# Shaping a minibinder interface against a putative pterin-4-alpha-carbinolamine dehydratase

The target was a putative pterin-4-alpha-carbinolamine dehydratase.

Target sequence: MTPLSQKEVESHLESLEGWSYNEDAIHTTLEFNDFKDAFSAMTRIAFEAEAQQHHPNWFNVYNTLEISLSTHDAGGVTEKDFKMAKTIESIVSEN

Starting minibinder sequence: GFDLSITYDPETNTYIIHATYEDDDGDVHEVVMILDYDEDTKVYVGPMRLDGNPVASARQRFR

Predicted starting complex, target first:
Amino acid sequence: MTPLSQKEVESHLESLEGWSYNEDAIHTTLEFNDFKDAFSAMTRIAFEAEAQQHHPNWFNVYNTLEISLSTHDAGGVTEKDFKMAKTIESIVSEN
Amino acid sequence: GFDLSITYDPETNTYIIHATYEDDDGDVHEVVMILDYDEDTKVYVGPMRLDGNPVASARQRFR
């Protein structure tokens, strides 16, 4: 599996809000009202991560969740990362 | 619903976060994070497990 080029990553990022590309990964930072809402979102994302067999890395501090996505086997960002990112946006925007 | 609990074990310096989640079909899922303190980064680290399966790599800081 071959990672997307920087140009391809930047093109995919145009269809997302609040995601950035660096260090061979795409990243977003989400804020929730409190820890319970953040953790609830994490569990919903985890359910989809199992379904897609593609697992995020994240850092949570109280109501803030930083998510990083990359494809280890490819050594960079792939279509799998963007599929997961779009799923995450859908989960968060449903409220 | 959604239930959440956090337990701290001072002997191992470990946080355990346990939650249950009911999906749209009425099935209950168990979410567990067992987080060990990483001295180098000063955060708690470990996998999130959904029904026993690792589904995310987590880093966590507590207030």

All structures here were modelled, and every effect on binding is a computed estimate that no experiment has tested.

## The binder's fifth strand and chain ends

The first mutant changed binder valine 55 to phenylalanine, and computed binding went down sharply. Val55, in the fifth strand, had rested against target Ala46 and Glu50. The mutant could not be placed on the target with confidence, so its contacts were unknown, although the ring may have been too bulky for this spot. The starting design remained the current lead.

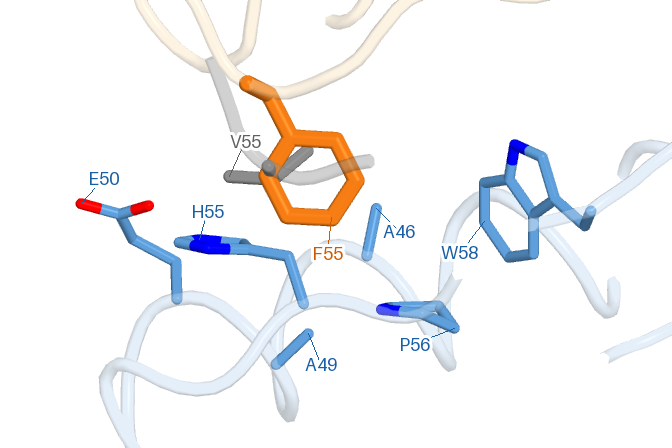
Binder valine 55 (gray) to phenylalanine (orange), with target residues including Ala46, Glu50 and Trp58 in blue. Each close-up shows one of several predicted models, with close polar atoms joined by dashes; the text counts only contacts that most of the models share.

Changing serine 57 to aspartate together with arginine 63 to glutamine gave a predicted gain, and this mutant became the current lead. Like the serine, Asp57 lay against target Asn57 and made backbone hydrogen bonds with target Pro56 and Trp58. At the binder's C-terminus, Gln63 did not hold the arginine's contact with target Tyr62. The contacts did not explain the gain.

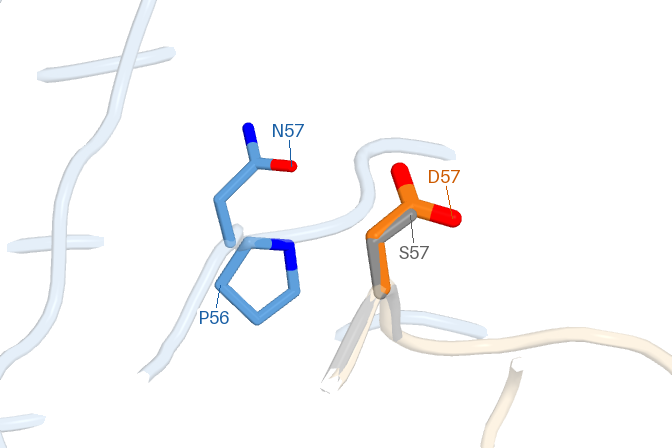
Serine 57 to aspartate, beside target Pro56 and Asn57.

With phenylalanine 2 changed to leucine in the first strand, the modelled interface improved, and the mutation was kept. The ring had touched target Lys36, Phe39 and Ser40, whereas leucine reached only Ser40 in this model. Binder Gln63 also settled against target Tyr62. A smaller hydrophobic residue may have fitted more easily against the helix.

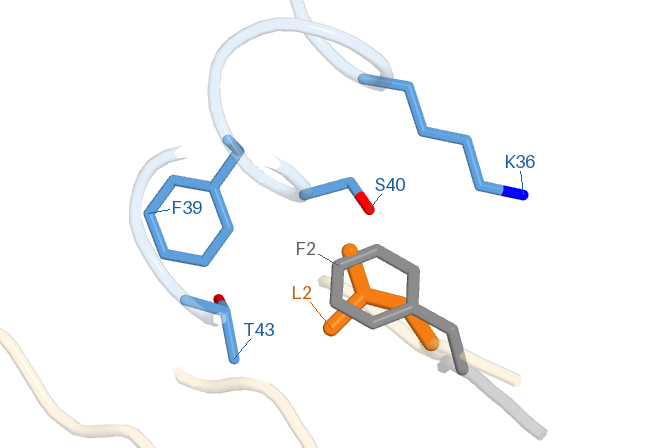
Phenylalanine 2 to leucine, near target Lys36, Phe39 and Ser40.

## The target's helical phenylalanines

Isoleucine 17 to leucine, combined with leucine 50 to glutamate, produced a large predicted loss, and both were discarded. Residue 17, in the second strand, still met target Phe39, and residue 50, in the fourth, still met target Phe47. A carboxylate beside that aromatic ring and near target Glu50 was plausibly costly, but the altered branching at position 17 could also have mattered.

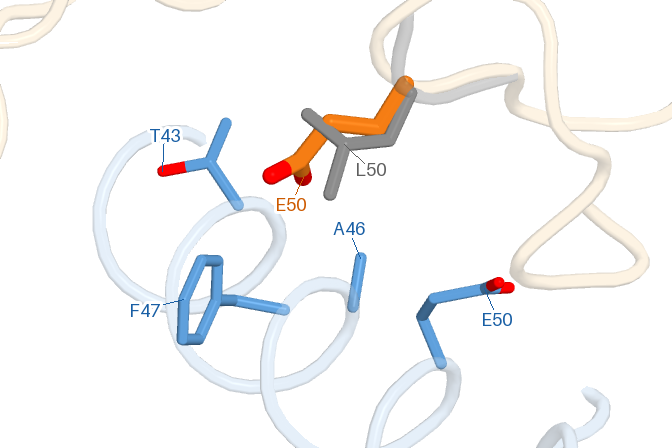
Leucine 50 to glutamate, with target Ala46, Phe47 and Glu50.

When isoleucine 6 was mutated to methionine, computed binding went down and the current lead stood. Both side chains reached from the first strand to target Phe35, so the contacts offered no explanation. One possibility is that the stiffer, branched isoleucine paid less to hold its position against the ring.

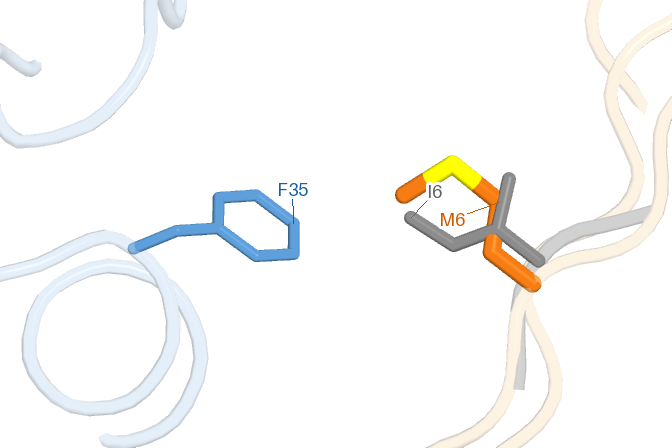
Isoleucine 6 to methionine, next to target Phe35.

## Along the target strand from Trp58 to Val61

The next mutant carried alanine 58 to serine and glutamine 60 to methionine. The predicted effect was positive, making it the current lead. Ala58 had only grazed target Trp58, while serine formed a hydrogen bond with it. Met60 gave up the glutamine's hydrogen bonds to target Asn60, but stayed against that residue and also reached target Phe35. Binder Gln63 lost contact with target Tyr62. Either the new hydrogen bond or the new nonpolar packing, or both, could have supplied the gain.

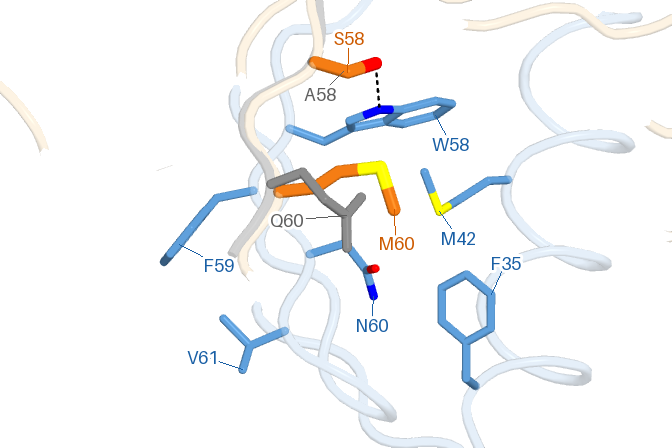
Glutamine 60 to methionine and alanine 58 to serine, with target Phe35, Trp58 and Asn60.

Methionine 60 to asparagine made the modelled interface deteriorate greatly, so methionine stayed. Asparagine hydrogen-bonded to target Asn60 but no longer reached target Phe35, and binder Arg61 came away from target Val61. This suggested that nonpolar reach was worth more at position 60 than a hydrogen bond.

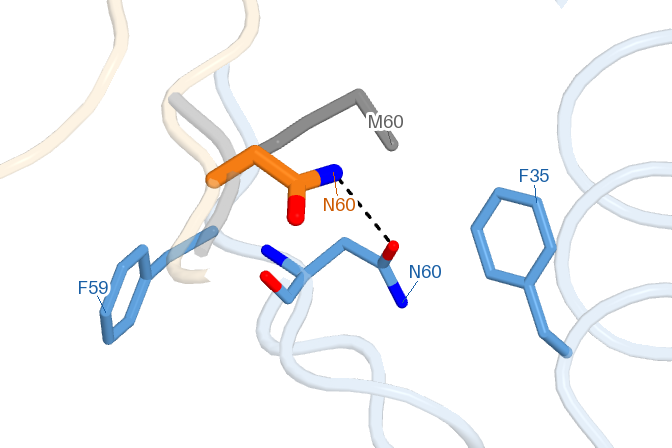
Methionine 60 to asparagine, among target Phe35, Phe59 and Asn60.

Mutating valine 43 to phenylalanine and arginine 59 to phenylalanine had a negative predicted effect, and neither was kept. Phe43, in the fourth strand, added target Val61 to the existing contact with target Phe59. Binder residue 59 still touched that same ring and paired its backbone with target Trp58 and Asn60. Elsewhere, binder Met60 gained target Met42, while binder Pro54 lost its backbone hydrogen bond to target His55. The added bulk may have shifted the binder's strand.

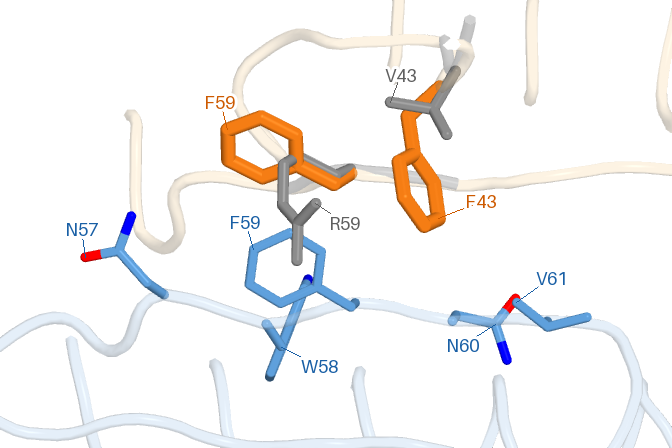
Arginine 59 to phenylalanine and valine 43 to phenylalanine, along target Asn57 to Val61.

## The helical face from Phe39 to Glu50

Tyrosine 21 to asparagine, paired with valine 55 to glutamine, sent computed binding far down and left the current lead in place. Tyr21, in the second strand, had leaned on target Thr43, which asparagine hardly reached. Gln55 hydrogen-bonded to target Glu50 but left target Ala46.

The effects spread: binder Met48, Pro54 and Ala56 lost their respective contacts with target Trp58, His55 and Pro56. Meanwhile binder Leu2 and Leu4 picked up target Lys36, and binder Leu50 picked up target Ala46. The start of the fifth strand seemed to have been unseated, though neither mutation could be blamed alone.

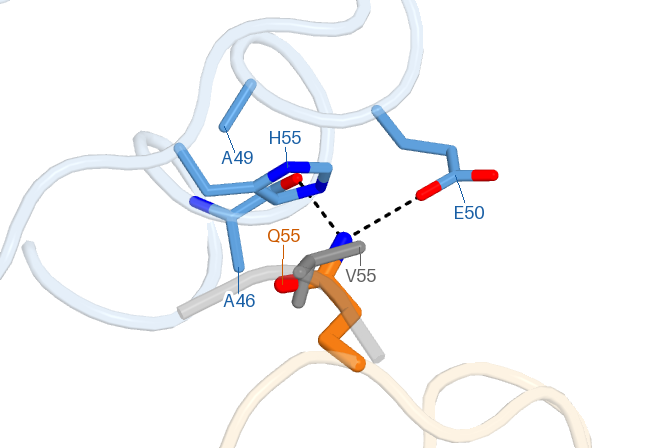
Valine 55 to glutamine, facing target Ala46, Ala49, Glu50 and His55.

Valine 55 to threonine left computed binding about the same and was not adopted. Threonine, close to valine in shape, kept the contact with target Ala46 but not with target Glu50. Binder Asp23 gained target Phe47, and binder Met48 gained target Thr43 and Ala46. A hydroxyl appeared acceptable here on a small side chain.

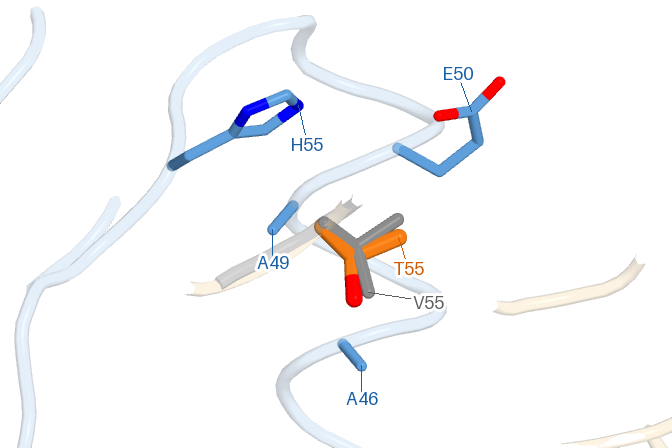
Valine 55 to threonine, with target Ala46, Ala49, Glu50 and His55.

For leucine 50 to asparagine with aspartate 57 to tyrosine, the result was a predicted loss, and the pair was dropped. Asn50 traded packing against target Phe47 for a hydrogen bond to target Glu50. Tyr57 preserved the aspartate's contacts and added target His55, and binder Gln63 made a backbone hydrogen bond to target Tyr62. Losing Leu50 was a plausible cause, in line with the earlier glutamate mutant, but that position was never changed alone.

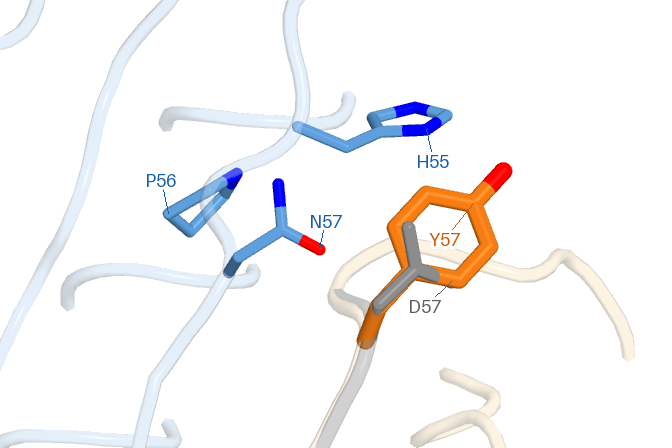
Aspartate 57 to tyrosine, beside target His55, Pro56 and Asn57.

After valine 31 was changed to serine in the third strand, the modelled interface deteriorated severely, and valine was retained. It had sat against target Phe39, which serine scarcely touched. Binder Ala19 came into contact with that ring, while binder Arg61 lost target Val61. The small polar residue probably left a poorly filled space in the hydrophobic cluster around target Phe39.

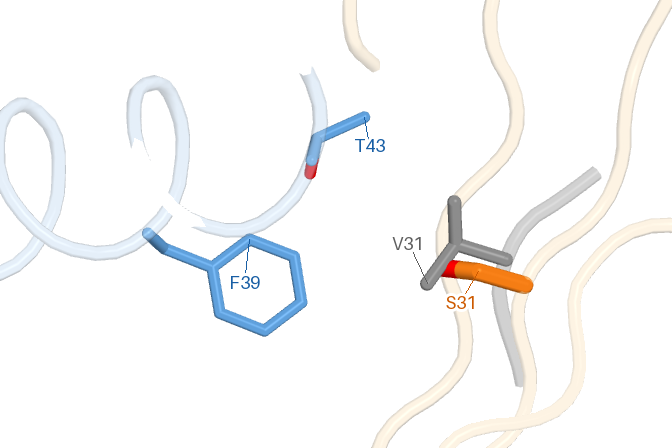
Valine 31 to serine, near target Phe39 and Thr43.

Leucine 2 to methionine had a neutral predicted effect, so leucine stayed. In the current lead, Leu2 touched target Phe39 and Ser40, and methionine did the same. Either medium-sized hydrophobic side chain seemed to serve at this end of the binder.

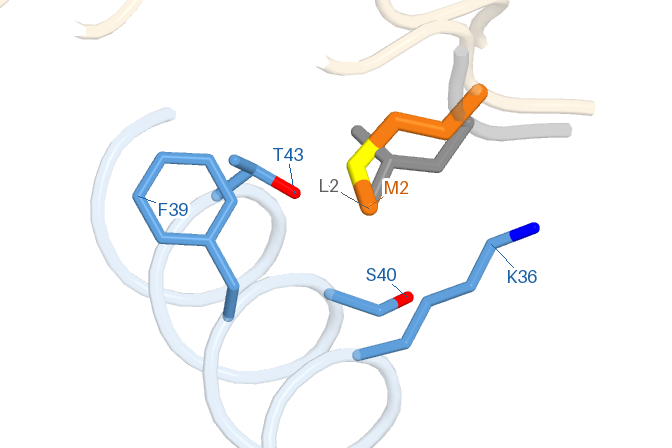
Leucine 2 to methionine, with target Lys36, Phe39 and Ser40.

Mutating valine 55 to serine brought neither a clear predicted gain nor a loss, and the current lead was unchanged. Serine stayed against target Ala46 and replaced packing on target Glu50 with a hydrogen bond. Binder Asp23, Met48 and Ser58 gained packing against target Phe47, Thr43 and Trp58, respectively. Across the variants at position 55, small size appeared to matter more than polarity.

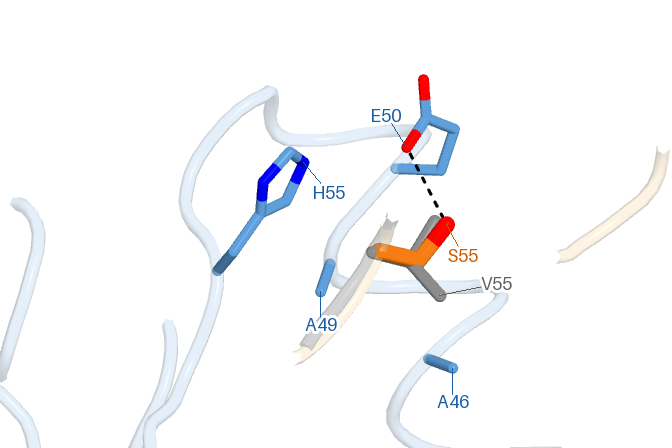
Valine 55 to serine, opposite target Ala46, Ala49, Glu50 and His55.

## The paired strands and the neighbouring helix

With aspartate 57 to proline and arginine 61 to lysine, computed binding went down, and the mutant was set aside. Pro57 lost the backbone hydrogen bonds to target Pro56 and Trp58 and only brushed target Asn57. Binder Pro54 also lost its bond to target His55, although binder Gln63 gained target Tyr62. Lys61 kept the arginine's backbone pairing with target Asn60 and its contact with target Val61. Proline has no amide hydrogen to donate to a neighbouring strand, which made it the likelier cause, though it was not tested alone.

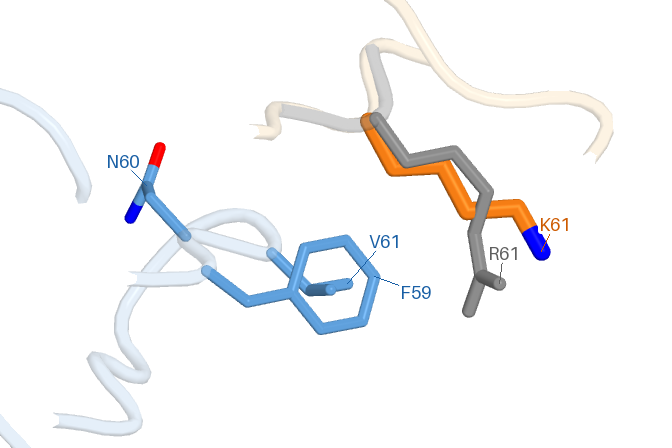
Arginine 61 to lysine, alongside target Phe59, Asn60 and Val61.

Arginine 61 to isoleucine left the modelled interface about as good as before and was not carried forward. Isoleucine maintained the backbone bond to target Asn60 and the contact with target Val61, and added target Phe59. Binder Asp23 also touched target Phe47. The positive charge at position 61 thus seemed dispensable.

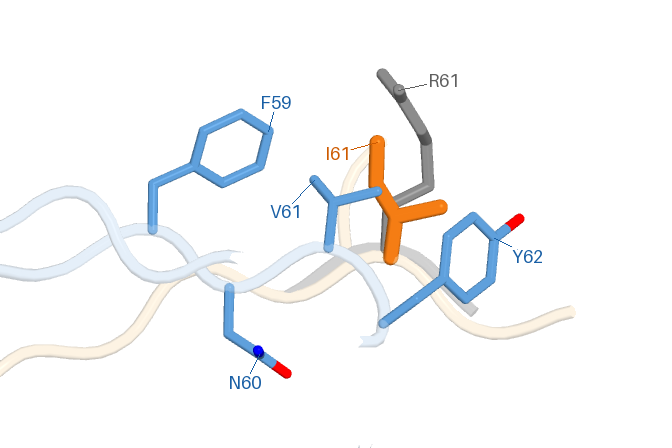
Arginine 61 to isoleucine, with target Phe59, Asn60, Val61 and Tyr62.

Leucine 4 to phenylalanine came with valine 43 to methionine, and computed binding held roughly steady, so neither entered the current lead. Phe4 added target Lys36 to the leucine's contacts with target Phe35 and Phe39, while Met43 met target Phe59 as valine had. Binder Asp23 and Leu50 gained target Phe47 and Glu50, respectively, but binder Val31 lost target Phe39. These changes may have cancelled out.

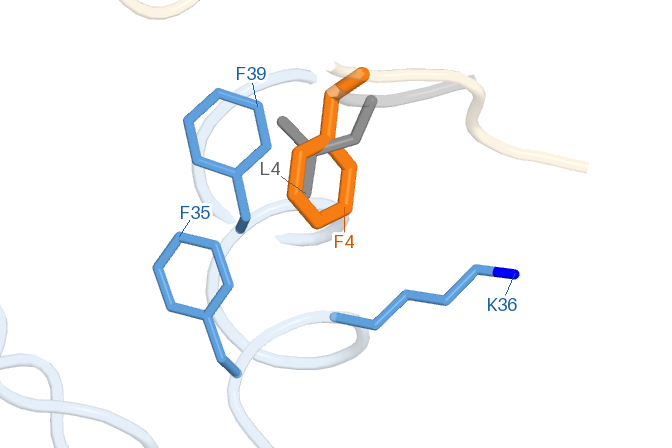
Leucine 4 to phenylalanine, near target Phe35, Lys36 and Phe39.

Changing tyrosine 21 to valine yielded a predicted gain, and the mutant became the current lead. Tyrosine had contacted target Thr43, whereas valine met both Thr43 and target Phe47. Binder Leu2 also reached target Lys36. A compact, branched side chain suits a strand and may have let the sheet sit more snugly against the helix.

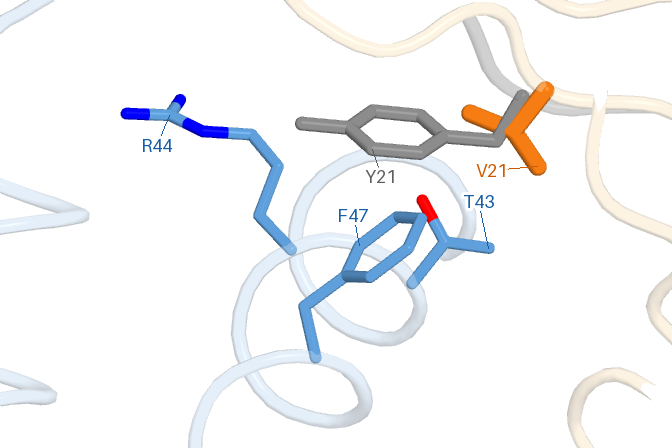
Tyrosine 21 to valine, with target Thr43, Arg44 and Phe47.

## The whole interface

That mutant was the best design overall, with a large predicted gain over the start. It carried phenylalanine 2 to leucine, tyrosine 21 to valine, serine 57 to aspartate, alanine 58 to serine, glutamine 60 to methionine and arginine 63 to glutamine.

Final sequence: GLDLSITYDPETNTYIIHATVEDDDGDVHEVVMILDYDEDTKVYVGPMRLDGNPVADSRMRFQ

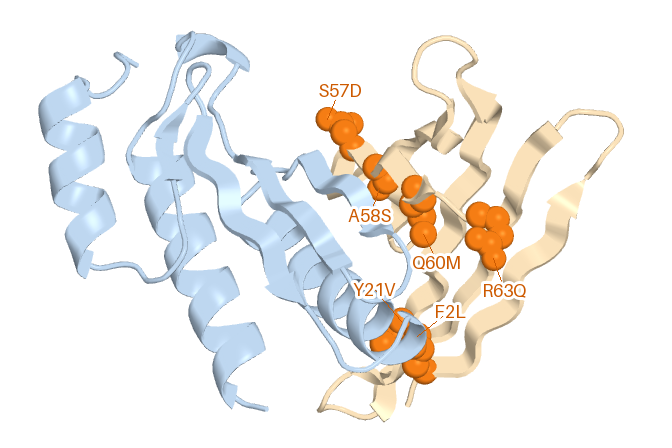
The final complex, with the target in pale blue, the binder in pale orange and the side chains that differ from the start as orange spheres.

The predictions favored a binder that paired a strand with the target and laid a hydrophobic sheet over its helical face. Binder positions 57, 59 and 61 supplied the backbone hydrogen bonds to target Pro56, Trp58 and Asn60. Between them, the preferred combination was serine at 58, bonded to target Trp58, and a long nonpolar methionine at 60, reaching target Phe35.

On the sheet, the models favored moderately sized hydrophobic residues: leucine or methionine at 2, isoleucine at 6 against target Phe35, valine at 31 against target Phe39, and valine at 21 and leucine at 50 against target Phe47. Binder Leu4, Ile17, Met33 and Met48 completed the cluster around target Phe39. Position 55, facing target Ala46, accepted valine, threonine or serine.

The predictions argued against a bulky ring at 55, methionine at 6 and short polar residues at 31 or 60. Less certainly, because the evidence came from paired mutations, they also disfavored proline at 57, polar or charged residues at 50, and phenylalanines at 43 and 59 together.